Side-chain substitutions in an antibody against a MarR-type protein

The starting design is an antibody Fv whose heavy chain (HC) and light chain (LC) sit across helices, strands and loops of an HTH MarR-type domain-containing protein from Actinomycetes. All structures and binding effects described here come from computation, not experiment.

Target sequence: MWRMDGVRLLRLGKRLTELGRDVVADPSSGTLTPGEIAVIADVFKHPGSSVQDIRARTGFVQSHVSTSVQRLRERGLLRATPDPADGRRTLLELTDRARRAVRERATRPAEQAVSAALPDPAQARRVVELLDELAEHLLP

Starting design: VH: EVQLVQSGAEVKKPGESLRISCKGSGYRFILYFISWVRQMPGKGLEWMGRIYPFDSLINYSPSFQGHVTLSADKSISTAYLQWSSLKASDTAIYYCARQDQDEGFALDSWGQGTLVTVSS VL: DIQMTQSPSSLSASVGDRVTITCRASQSIGDDLNWYQQKPGKAPKLLIYAATKLQSGVPSRFSGRLSGTDFTLTISSLQPEDFATYYCQQVYGYLSTFGQGTKVEIK

The predicted pose of the binder on its target:
């Protein structure tokens, strides 16, 4: 039986990161930029945000946020509405397409990727169970 | 109820300008795209483009970019499709349709259509 | 650009028949596909949105299905009022395209 040491822990961590990237990868869609992903994630948590609100929370400069918002609107992932309190101010929210995509990605099961990476694919469920146990201890 | 009422049929000569209208009622006009769809005699449906009346965000089909102009007057809940110089090949029925942003981006309400006849 | 290949271009069927119409997308579009019915001299009418969801007021004999880039509209038991032309529409981005249409005629 192998004993866990620091080098093996680092190697395991790297391997887990690779598997996670495979699970969340979106190979079939046009690529969203990091700024666009950040805007989607921010507006998912804070519906009805202005560009200024998004900039303040994400840390991107205003021109970058505005460009990302425009591209996301063109793709049908954000919509603009007038602020009820100030009709000149634009508020942003995710479209149903975007909300569904966020939920699907967030709930995508890891078992298929784990199964593909194992010498014995039948062990995938057991390995995912062990990862769930580790996550209970190591994640906040 | 949601309604889109289009302006009446037009008979024009090549080279003339034209603007046809689509007036929406029964919903908050500025919060939905208005798409325009062409149907040439005996042919299928062709998506021409759309406009978001709140801030005039416009997308054109590449086939129609530069050939037509979309606009809207949100104060009277009206969208417009305009040609600066009509061609005989512009003879068609033109529909406006409201495009939902949440339920499949569907064209869920359609105008009755405007027949445009361009002949010399 | 995303091409939508709709087949057949026309078909003849009898009342009570099961009818299937297919659209194929040139790339993955998820469920971003809608189906419309158009009768002669009338505006199109939305039948199915998001590939599979039935629009309010549309009879349950209409159904939509997707597999990869293949989309089907099925009429389980054709009725006299279903003789019309049917169109699919992709809505995967800001540029939309319609299929060529399928005319369903009485045999």
């Amino acid at each position: 039986m192998w004993r866990m040491d620091g080098v093996r822990l680092l190697r395991l961590g790297k391997r887990l990161t690779e598997l996670g990237r495979d699970v969340v990868a979106d190979p079939s869609s046009g690529t969203l930029t990091p700024g666009e992903i950040a805007v989607i994630a921010d507006v998912f948590k804070h519906p009805g945000s202005s560009v200024q609100d998004i900039r303040a929370r994400t840390g991107f400069v205003q021109s970058h946020v505005s460009t990302s918002v425009q591209r996301l609107r063109e793709r049908g992932l954000l919509r603009a509405t007038p602020d009820p309190a100030d009709g000149r101010r634009t508020l942003l929210e995710l479209t149903d397409r975007a909300r569904r995509a966020v939920r699907e990605r967030a709930t995508r099961p890891a078992e298929q990727a784990v199964s593909a990476a194992l010498p014995d694919p039948a062990q995938a469920r057991r390995v995912v169970e062990l990862l769930d146990e580790l996550a209970e201890h190591l994640l906040p | 109820e949601v309604q889109l009422v289009q302006s009446g049929a037009e008979v024009k000569k090549p080279g003339e300008s034209l603007r046809i209208s689509c007036k929406g009622s029964g919903y908050r006009f500025i919060l939905y795209f208005i798409s325009w769809v062409r149907q040439m005699p005996g042919k299928g449906l062709e998506w021409m483009g759309r406009i978001y009346p709140f801030d005039s965000l416009i997308n054109y089909s590449p086939s129609f970019q530069g050939h037509v102009t979309l606009s809207a007057d949100k104060s009277i809940s009206t969208a417009y499709l305009q040609w600066s110089s009509l061609k005989a090949s512009d003879t068609a029925i033109y529909y406006c349709a409201r495009q939902d942003q949440d339920e499949g981006f569907a064209l869920d309400s359609w105008g009755q259509g405007t027949l445009v006849t361009v002949s010399s | 650009d995303i091409q939508m290949t709709q087949s057949p271009s026309s078909l003849s069927a009898s009342v009570g028949d099961r009818v299937t119409i297919t659209c194929r997308a040139s790339q993955s579009i998820g469920d971003d596909l809608n189906w419309y019915q158009q009768k002669p001299g009338k505006a199109p009418k939305l039948l199915i949105y998001a590939a599979t969801k039935l629009q309010s007021g549309v009879p349950s004999r209409f159904s939509g299905r997707l597999s990869g880039t293949d989309f089907t509209l099925t009429i389980s038991s054709l009725q006299p009022e279903d003789f019309a032309t049917y169109y699919c529409q992709q809505v995967y981005g800001y540029l939309s395209t319609f299929g060529q249409g399928t005319k369903v005629e009485i045999k």

Numbering is sequential along each chain, and antibody residues always carry HC or LC. On the target's strands, HC Leu31 rests against Thr81, HC Tyr52 hydrogen-bonds to the Ala80 backbone, and HC Phe54 covers Ala80, Thr81, Pro82 and Thr90. Salt bridges join HC Asp55 to target Arg73, HC Asp102 to Arg79 and Arg99, and LC Asp32 to Arg97.

The first mutant has histidine in place of HC Leu31, methionine in place of HC Phe54 and tyrosine in place of HC Asp102. Together they loosen predicted binding. No reliable pose emerges, so the loss of the phenyl ring's packing and of the aspartate's salt bridges can only be suspected.

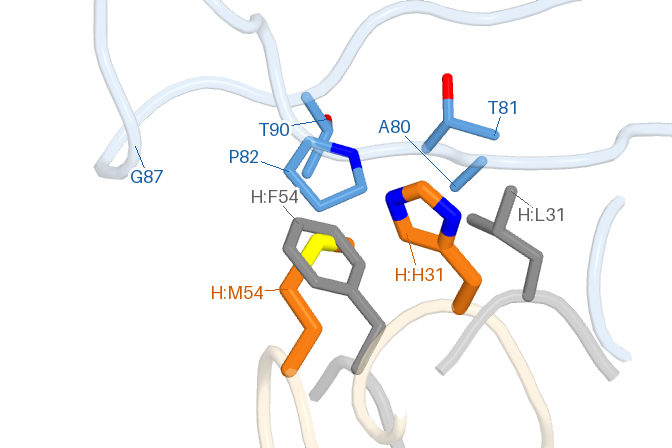
Methionine at HC 54 and histidine at HC 31 near target Thr81, Pro82 and Thr90, with old side chains gray, new ones orange and target residues blue. Each close-up shows one of several predicted models, with close polar atoms joined by dashes; only those that persist from model to model count as bonds in the text.

A mutant with asparagine in place of HC Phe105, glutamate in place of LC Ala50 and tyrosine in place of LC Gly93 is expected to bind more tightly than the start. The glutamate forms a salt bridge with target Arg100, where alanine had no steady partner, and the tyrosine lies against Arg75. The asparagine gives up phenylalanine's packing against target Gly76, Thr95 and Arg97, merely grazing Gly76, while HC Gln101 loses its packing on Arg79 and LC Val91 its hydrogen bond to Arg97. The new charge pair plausibly offsets these losses, though it is not tested alone. All three substitutions carry forward.

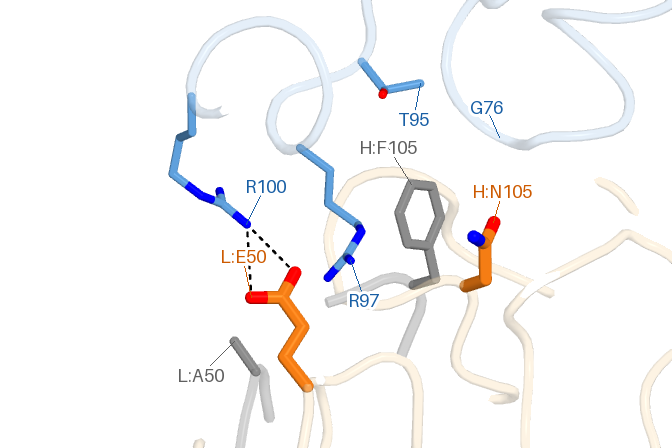
Asparagine at HC 105 and glutamate at LC 50, with target Gly76, Thr95, Arg97 and Arg100.

Histidine in place of HC Leu31, now alone, seems to hurt predicted binding badly. Leucine lies against target Thr81, and a rigid, polar ring may fit there poorly, although the mutant cannot be placed with confidence. Leucine stays.

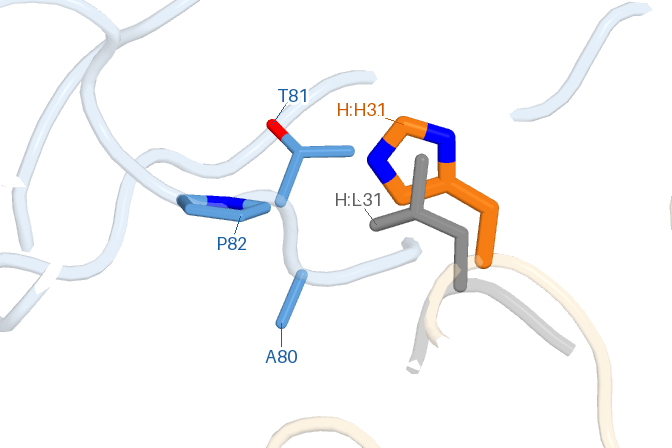
Histidine at HC 31 beside target Ala80, Thr81 and Pro82.

Engineered into the best design so far, tyrosine in place of HC Arg28 and arginine in place of HC Tyr52 greatly loosen modelled binding. HC Arg28 only brushes target Pro82, whereas HC Tyr52 both packs against Ala80 and bonds to its backbone. Trading that ring for a positive charge near target arginines is the likelier cause, but no dependable pose confirms it.

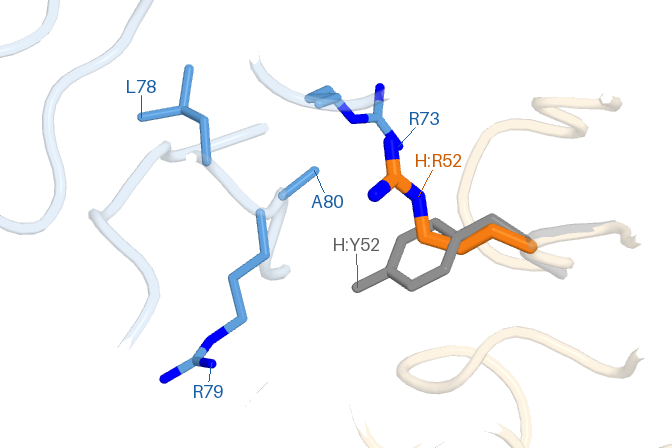
Arginine at HC 52, overlaid on the earlier design's pose, with target Arg73, Arg79 and Ala80.

With asparagine in place of HC Asp102, binding is expected to be looser than in the best design so far. The amide keeps the hydrogen bond to the backbone of target Asp96, adds packing against Thr95 and removes a close approach of negative charges. It loses the salt bridge to Arg79, however, which suggests that this bridge is worth more than those gains. Aspartate stays.

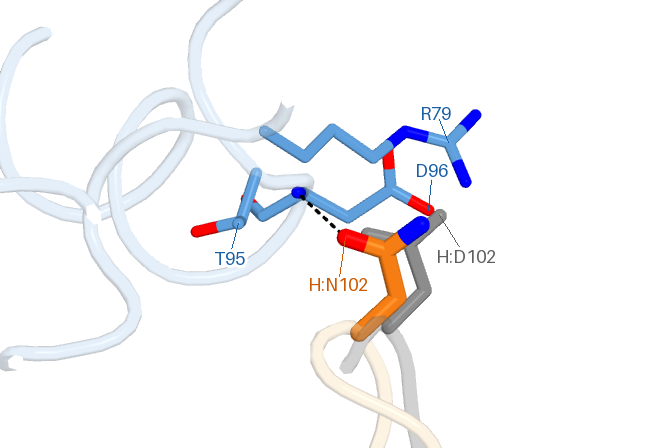
Asparagine at HC 102 among target Arg79, Thr95 and Asp96.

Asparagine in place of LC Asp32 seems to help predicted binding. The salt bridge to target Arg97 becomes a hydrogen bond, and the residue now also bonds to the Ser28 backbone. An amide can donate hydrogen bonds as well as accept them, which may suit this spot. The same chemical exchange thus has opposite effects at HC 102 and LC 32, and here it is kept.

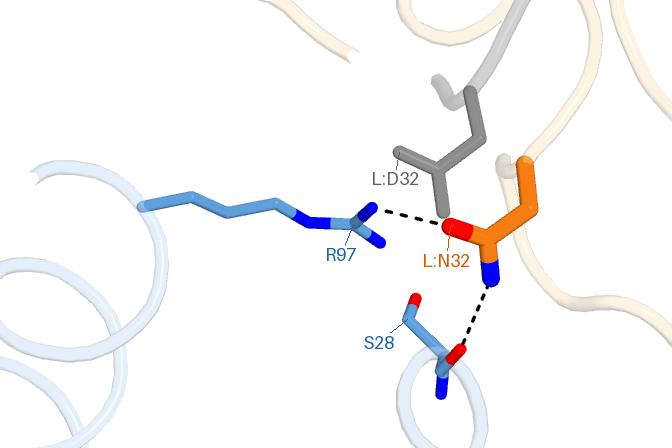
Asparagine at LC 32 with target Ser28 and Arg97.

Introduced together, histidine in place of HC Phe54, glutamate in place of HC Asp102 and aspartate in place of LC Asn32 sharply weaken computed binding. The mutant puts a polar ring on the patch around target Pro82, lengthens the acid facing Arg79 and undoes the preceding gain. Its pose is uncertain, and any of these could contribute.

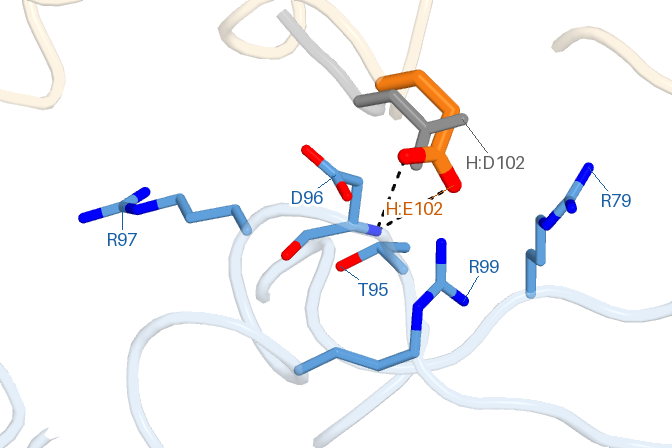
Glutamate at HC 102 near target Arg79, Asp96 and Arg99.

A mutant with aspartate in place of HC Tyr52 and serine in place of HC Phe54 is predicted to bind far more loosely than the best design so far. It has no trustworthy pose, but short polar side chains probably cannot cover the surface from target Ala80 to Pro82 as the aromatic rings do.

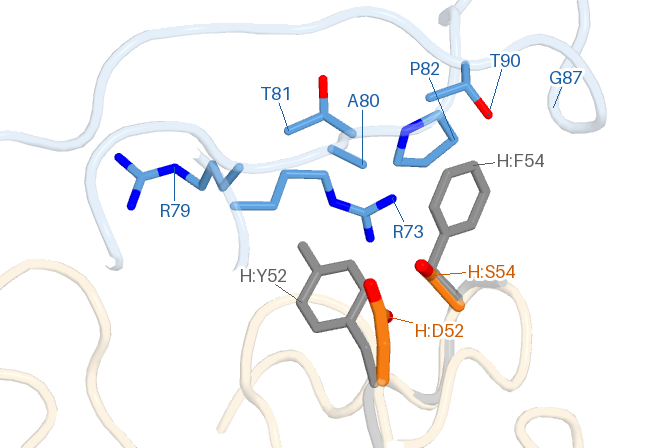
Aspartate at HC 52 and serine at HC 54, overlaid on the earlier design's pose, with target Ala80, Thr81, Pro82 and Thr90.

Tyrosine in place of HC Phe54, aspartate in place of HC Gln101 and asparagine in place of LC Tyr93 appear to do great harm to modelled binding. The substitutions add a hydroxyl to a packed ring, put a charge where glutamine skims the target and remove the ring lying on target Arg75. Without a settled pose, the cause remains open.

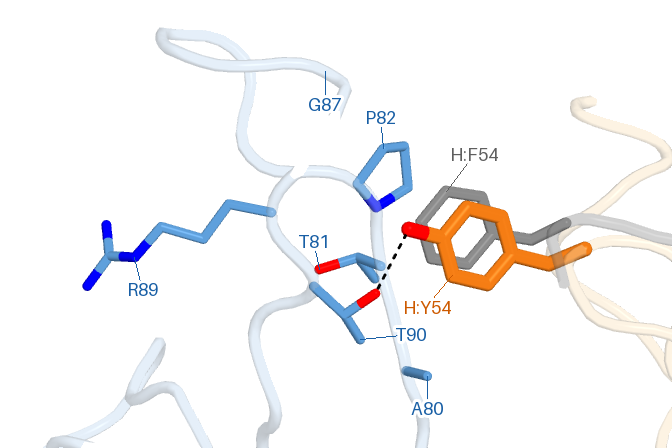
Tyrosine at HC 54 near target Thr81, Pro82 and Thr90.

Built into the best design so far, tyrosine in place of HC Phe54, glutamate in place of HC Asp102 and leucine in place of HC Asn105 loosen predicted binding. The tyrosine hydrogen-bonds to target Thr90 but leaves Ala80, the glutamate keeps the Arg79 bridge, and the leucine rests on Gly76. Elsewhere, HC Leu57 and HC Asn59 gain packing, while LC Asn32 loses its bond to target Ser28. These mixed changes do not readily explain the result, and show that added contacts need not improve a design.

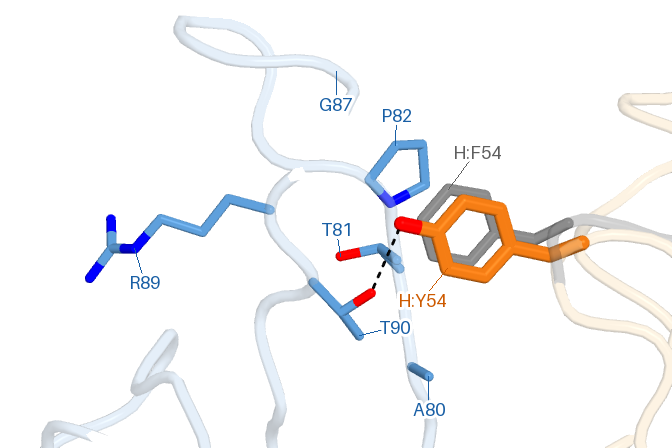
Tyrosine at HC 54 with target Ala80, Thr81, Pro82 and Thr90.

With phenylalanine in place of both HC Asp55 and LC Tyr94, binding is expected to be much looser. The first substitution removes the charge that pairs with target Arg73, while the second only trims a hydroxyl from the ring against Glu74. The salt bridge is the stronger suspect, though the mutant's placement is unresolved.

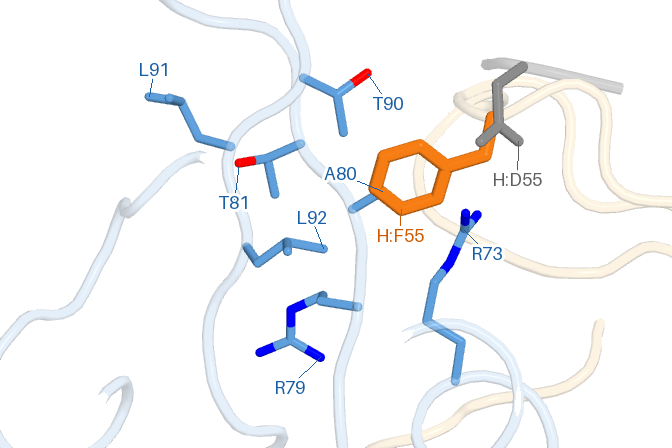
Phenylalanine at HC 55, overlaid on the earlier design's pose, near target Arg73, Ala80 and Thr90.

Glutamate in place of HC Asp102, combined with aspartate in place of LC Asn32, seems to hurt computed binding severely. No clear pose results. Aspartate is already the less favored residue at LC 32, and the longer acid may fit less well between target Arg79 and Asp96, even though it formed the salt bridge in an earlier mutant.

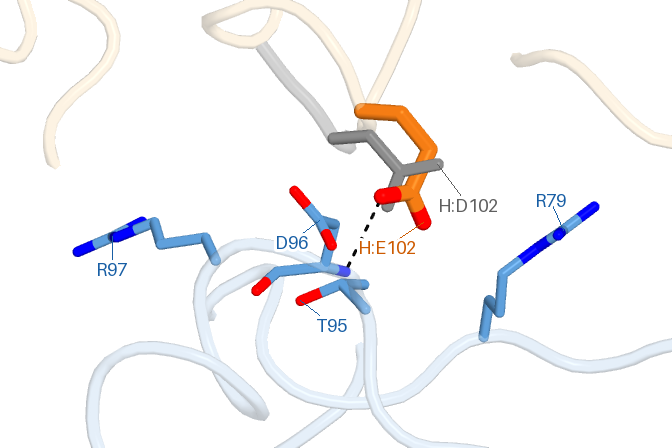
Glutamate at HC 102 with target Arg79, Thr95, Asp96 and Arg97.

Added to the best design so far, tyrosine in place of both HC Phe54 and HC Asp102, with aspartate in place of LC Asn32, greatly weakens predicted binding. The pose is again unreliable. Losing the charge opposite target Arg79 and the amide opposite Arg97 repeats two kinds of change disfavored singly, so little can be concluded about HC 54.

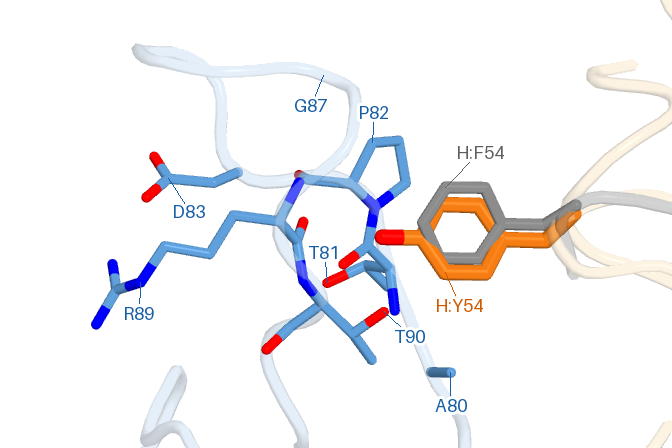
Tyrosine at HC 54, overlaid on the earlier design's pose, with target Ala80, Pro82 and Thr90.

A mutant with glycine in place of LC Tyr93 and arginine in place of LC Tyr94 is expected to bind more tightly than the best design so far. The restored glycine gives up packing against target Arg75, and the arginine lies against Glu74 as its predecessor did. A positive charge beside that acid may help, although no salt bridge appears, and glycine may let the loop relax. LC Asn32 loses its bond to target Ser28, which therefore seems dispensable here. Both substitutions carry forward.

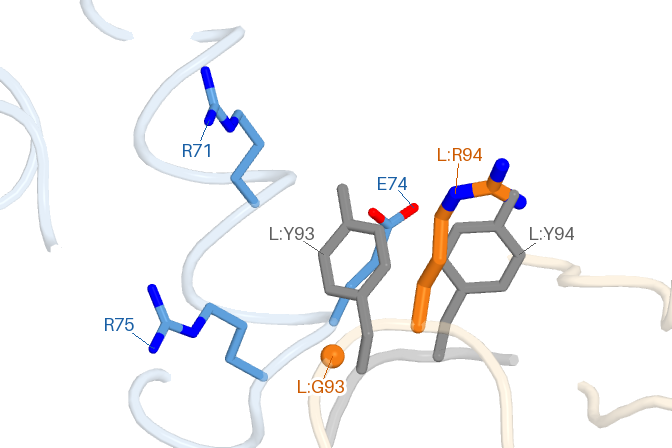
Glycine at LC 93 and arginine at LC 94 beside target Arg71, Glu74 and Arg75.

Asparagine in place of HC Asp100 seems to help modelled binding, and it is kept. Neither side chain touches the target steadily, but HC Leu31 now packs against target Arg79 and hydrogen-bonds to it through its own backbone. The effect is presumably indirect, perhaps a shift in the heavy-chain loops.

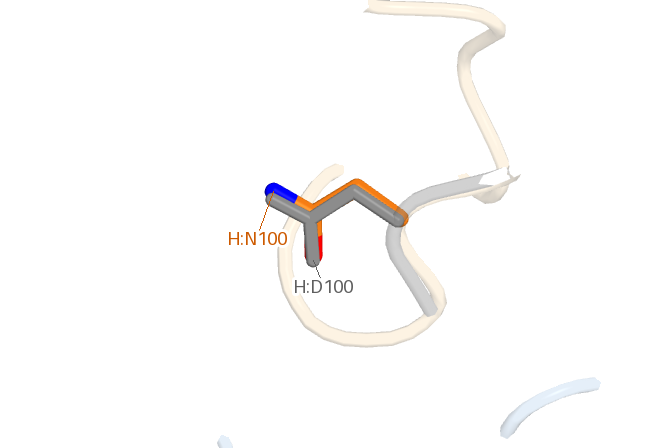
Asparagine in place of HC Asp100, with no target residue near enough to draw.

This mutant is the best design overall and is predicted to bind far better than the start, with a confidently modelled interface. Its substitutions are HC Asn100, HC Asn105, LC Asn32, LC Glu50 and LC Arg94.

Final design: VH: EVQLVQSGAEVKKPGESLRISCKGSGYRFILYFISWVRQMPGKGLEWMGRIYPFDSLINYSPSFQGHVTLSADKSISTAYLQWSSLKASDTAIYYCARQNQDEGNALDSWGQGTLVTVSS VL: DIQMTQSPSSLSASVGDRVTITCRASQSIGDNLNWYQQKPGKAPKLLIYEATKLQSGVPSRFSGRLSGTDFTLTISSLQPEDFATYYCQQVYGRLSTFGQGTKVEIK

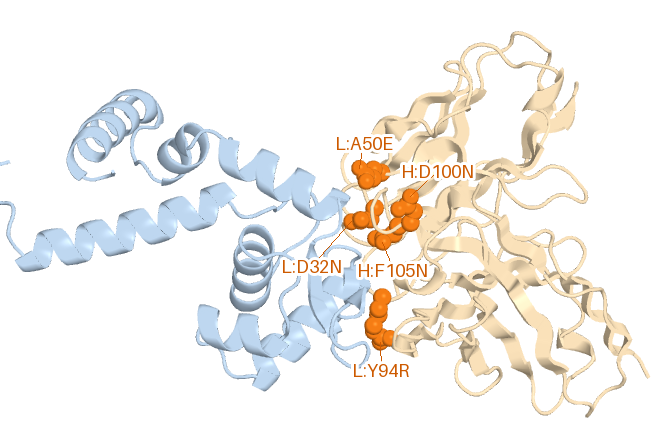
The final complex, with the target pale blue, the antibody pale orange and side chains that differ from the start as orange spheres.

Against this target, the predictions favor nonpolar and aromatic packing from Ala80 to Pro82, supplied by HC Leu31, HC Tyr52 and HC Phe54. They also favor well-placed acids opposite the target's arginines: HC Asp55 for Arg73, HC Asp102 for Arg79, and LC Glu50 for Arg97 and Arg100. Negative charge is not preferred everywhere, since asparagine does better at LC 32 and HC 100. Near target Glu74, the favored pair is LC Gly93 with LC Arg94.

The changes most clearly disfavored are histidine at HC 31 and removal of the charge at HC 102. Replacing the rings at HC 52 and HC 54, removing the acid at HC 55 and lengthening the one at HC 102 also look best avoided, though those predictions rest on mutants with several substitutions.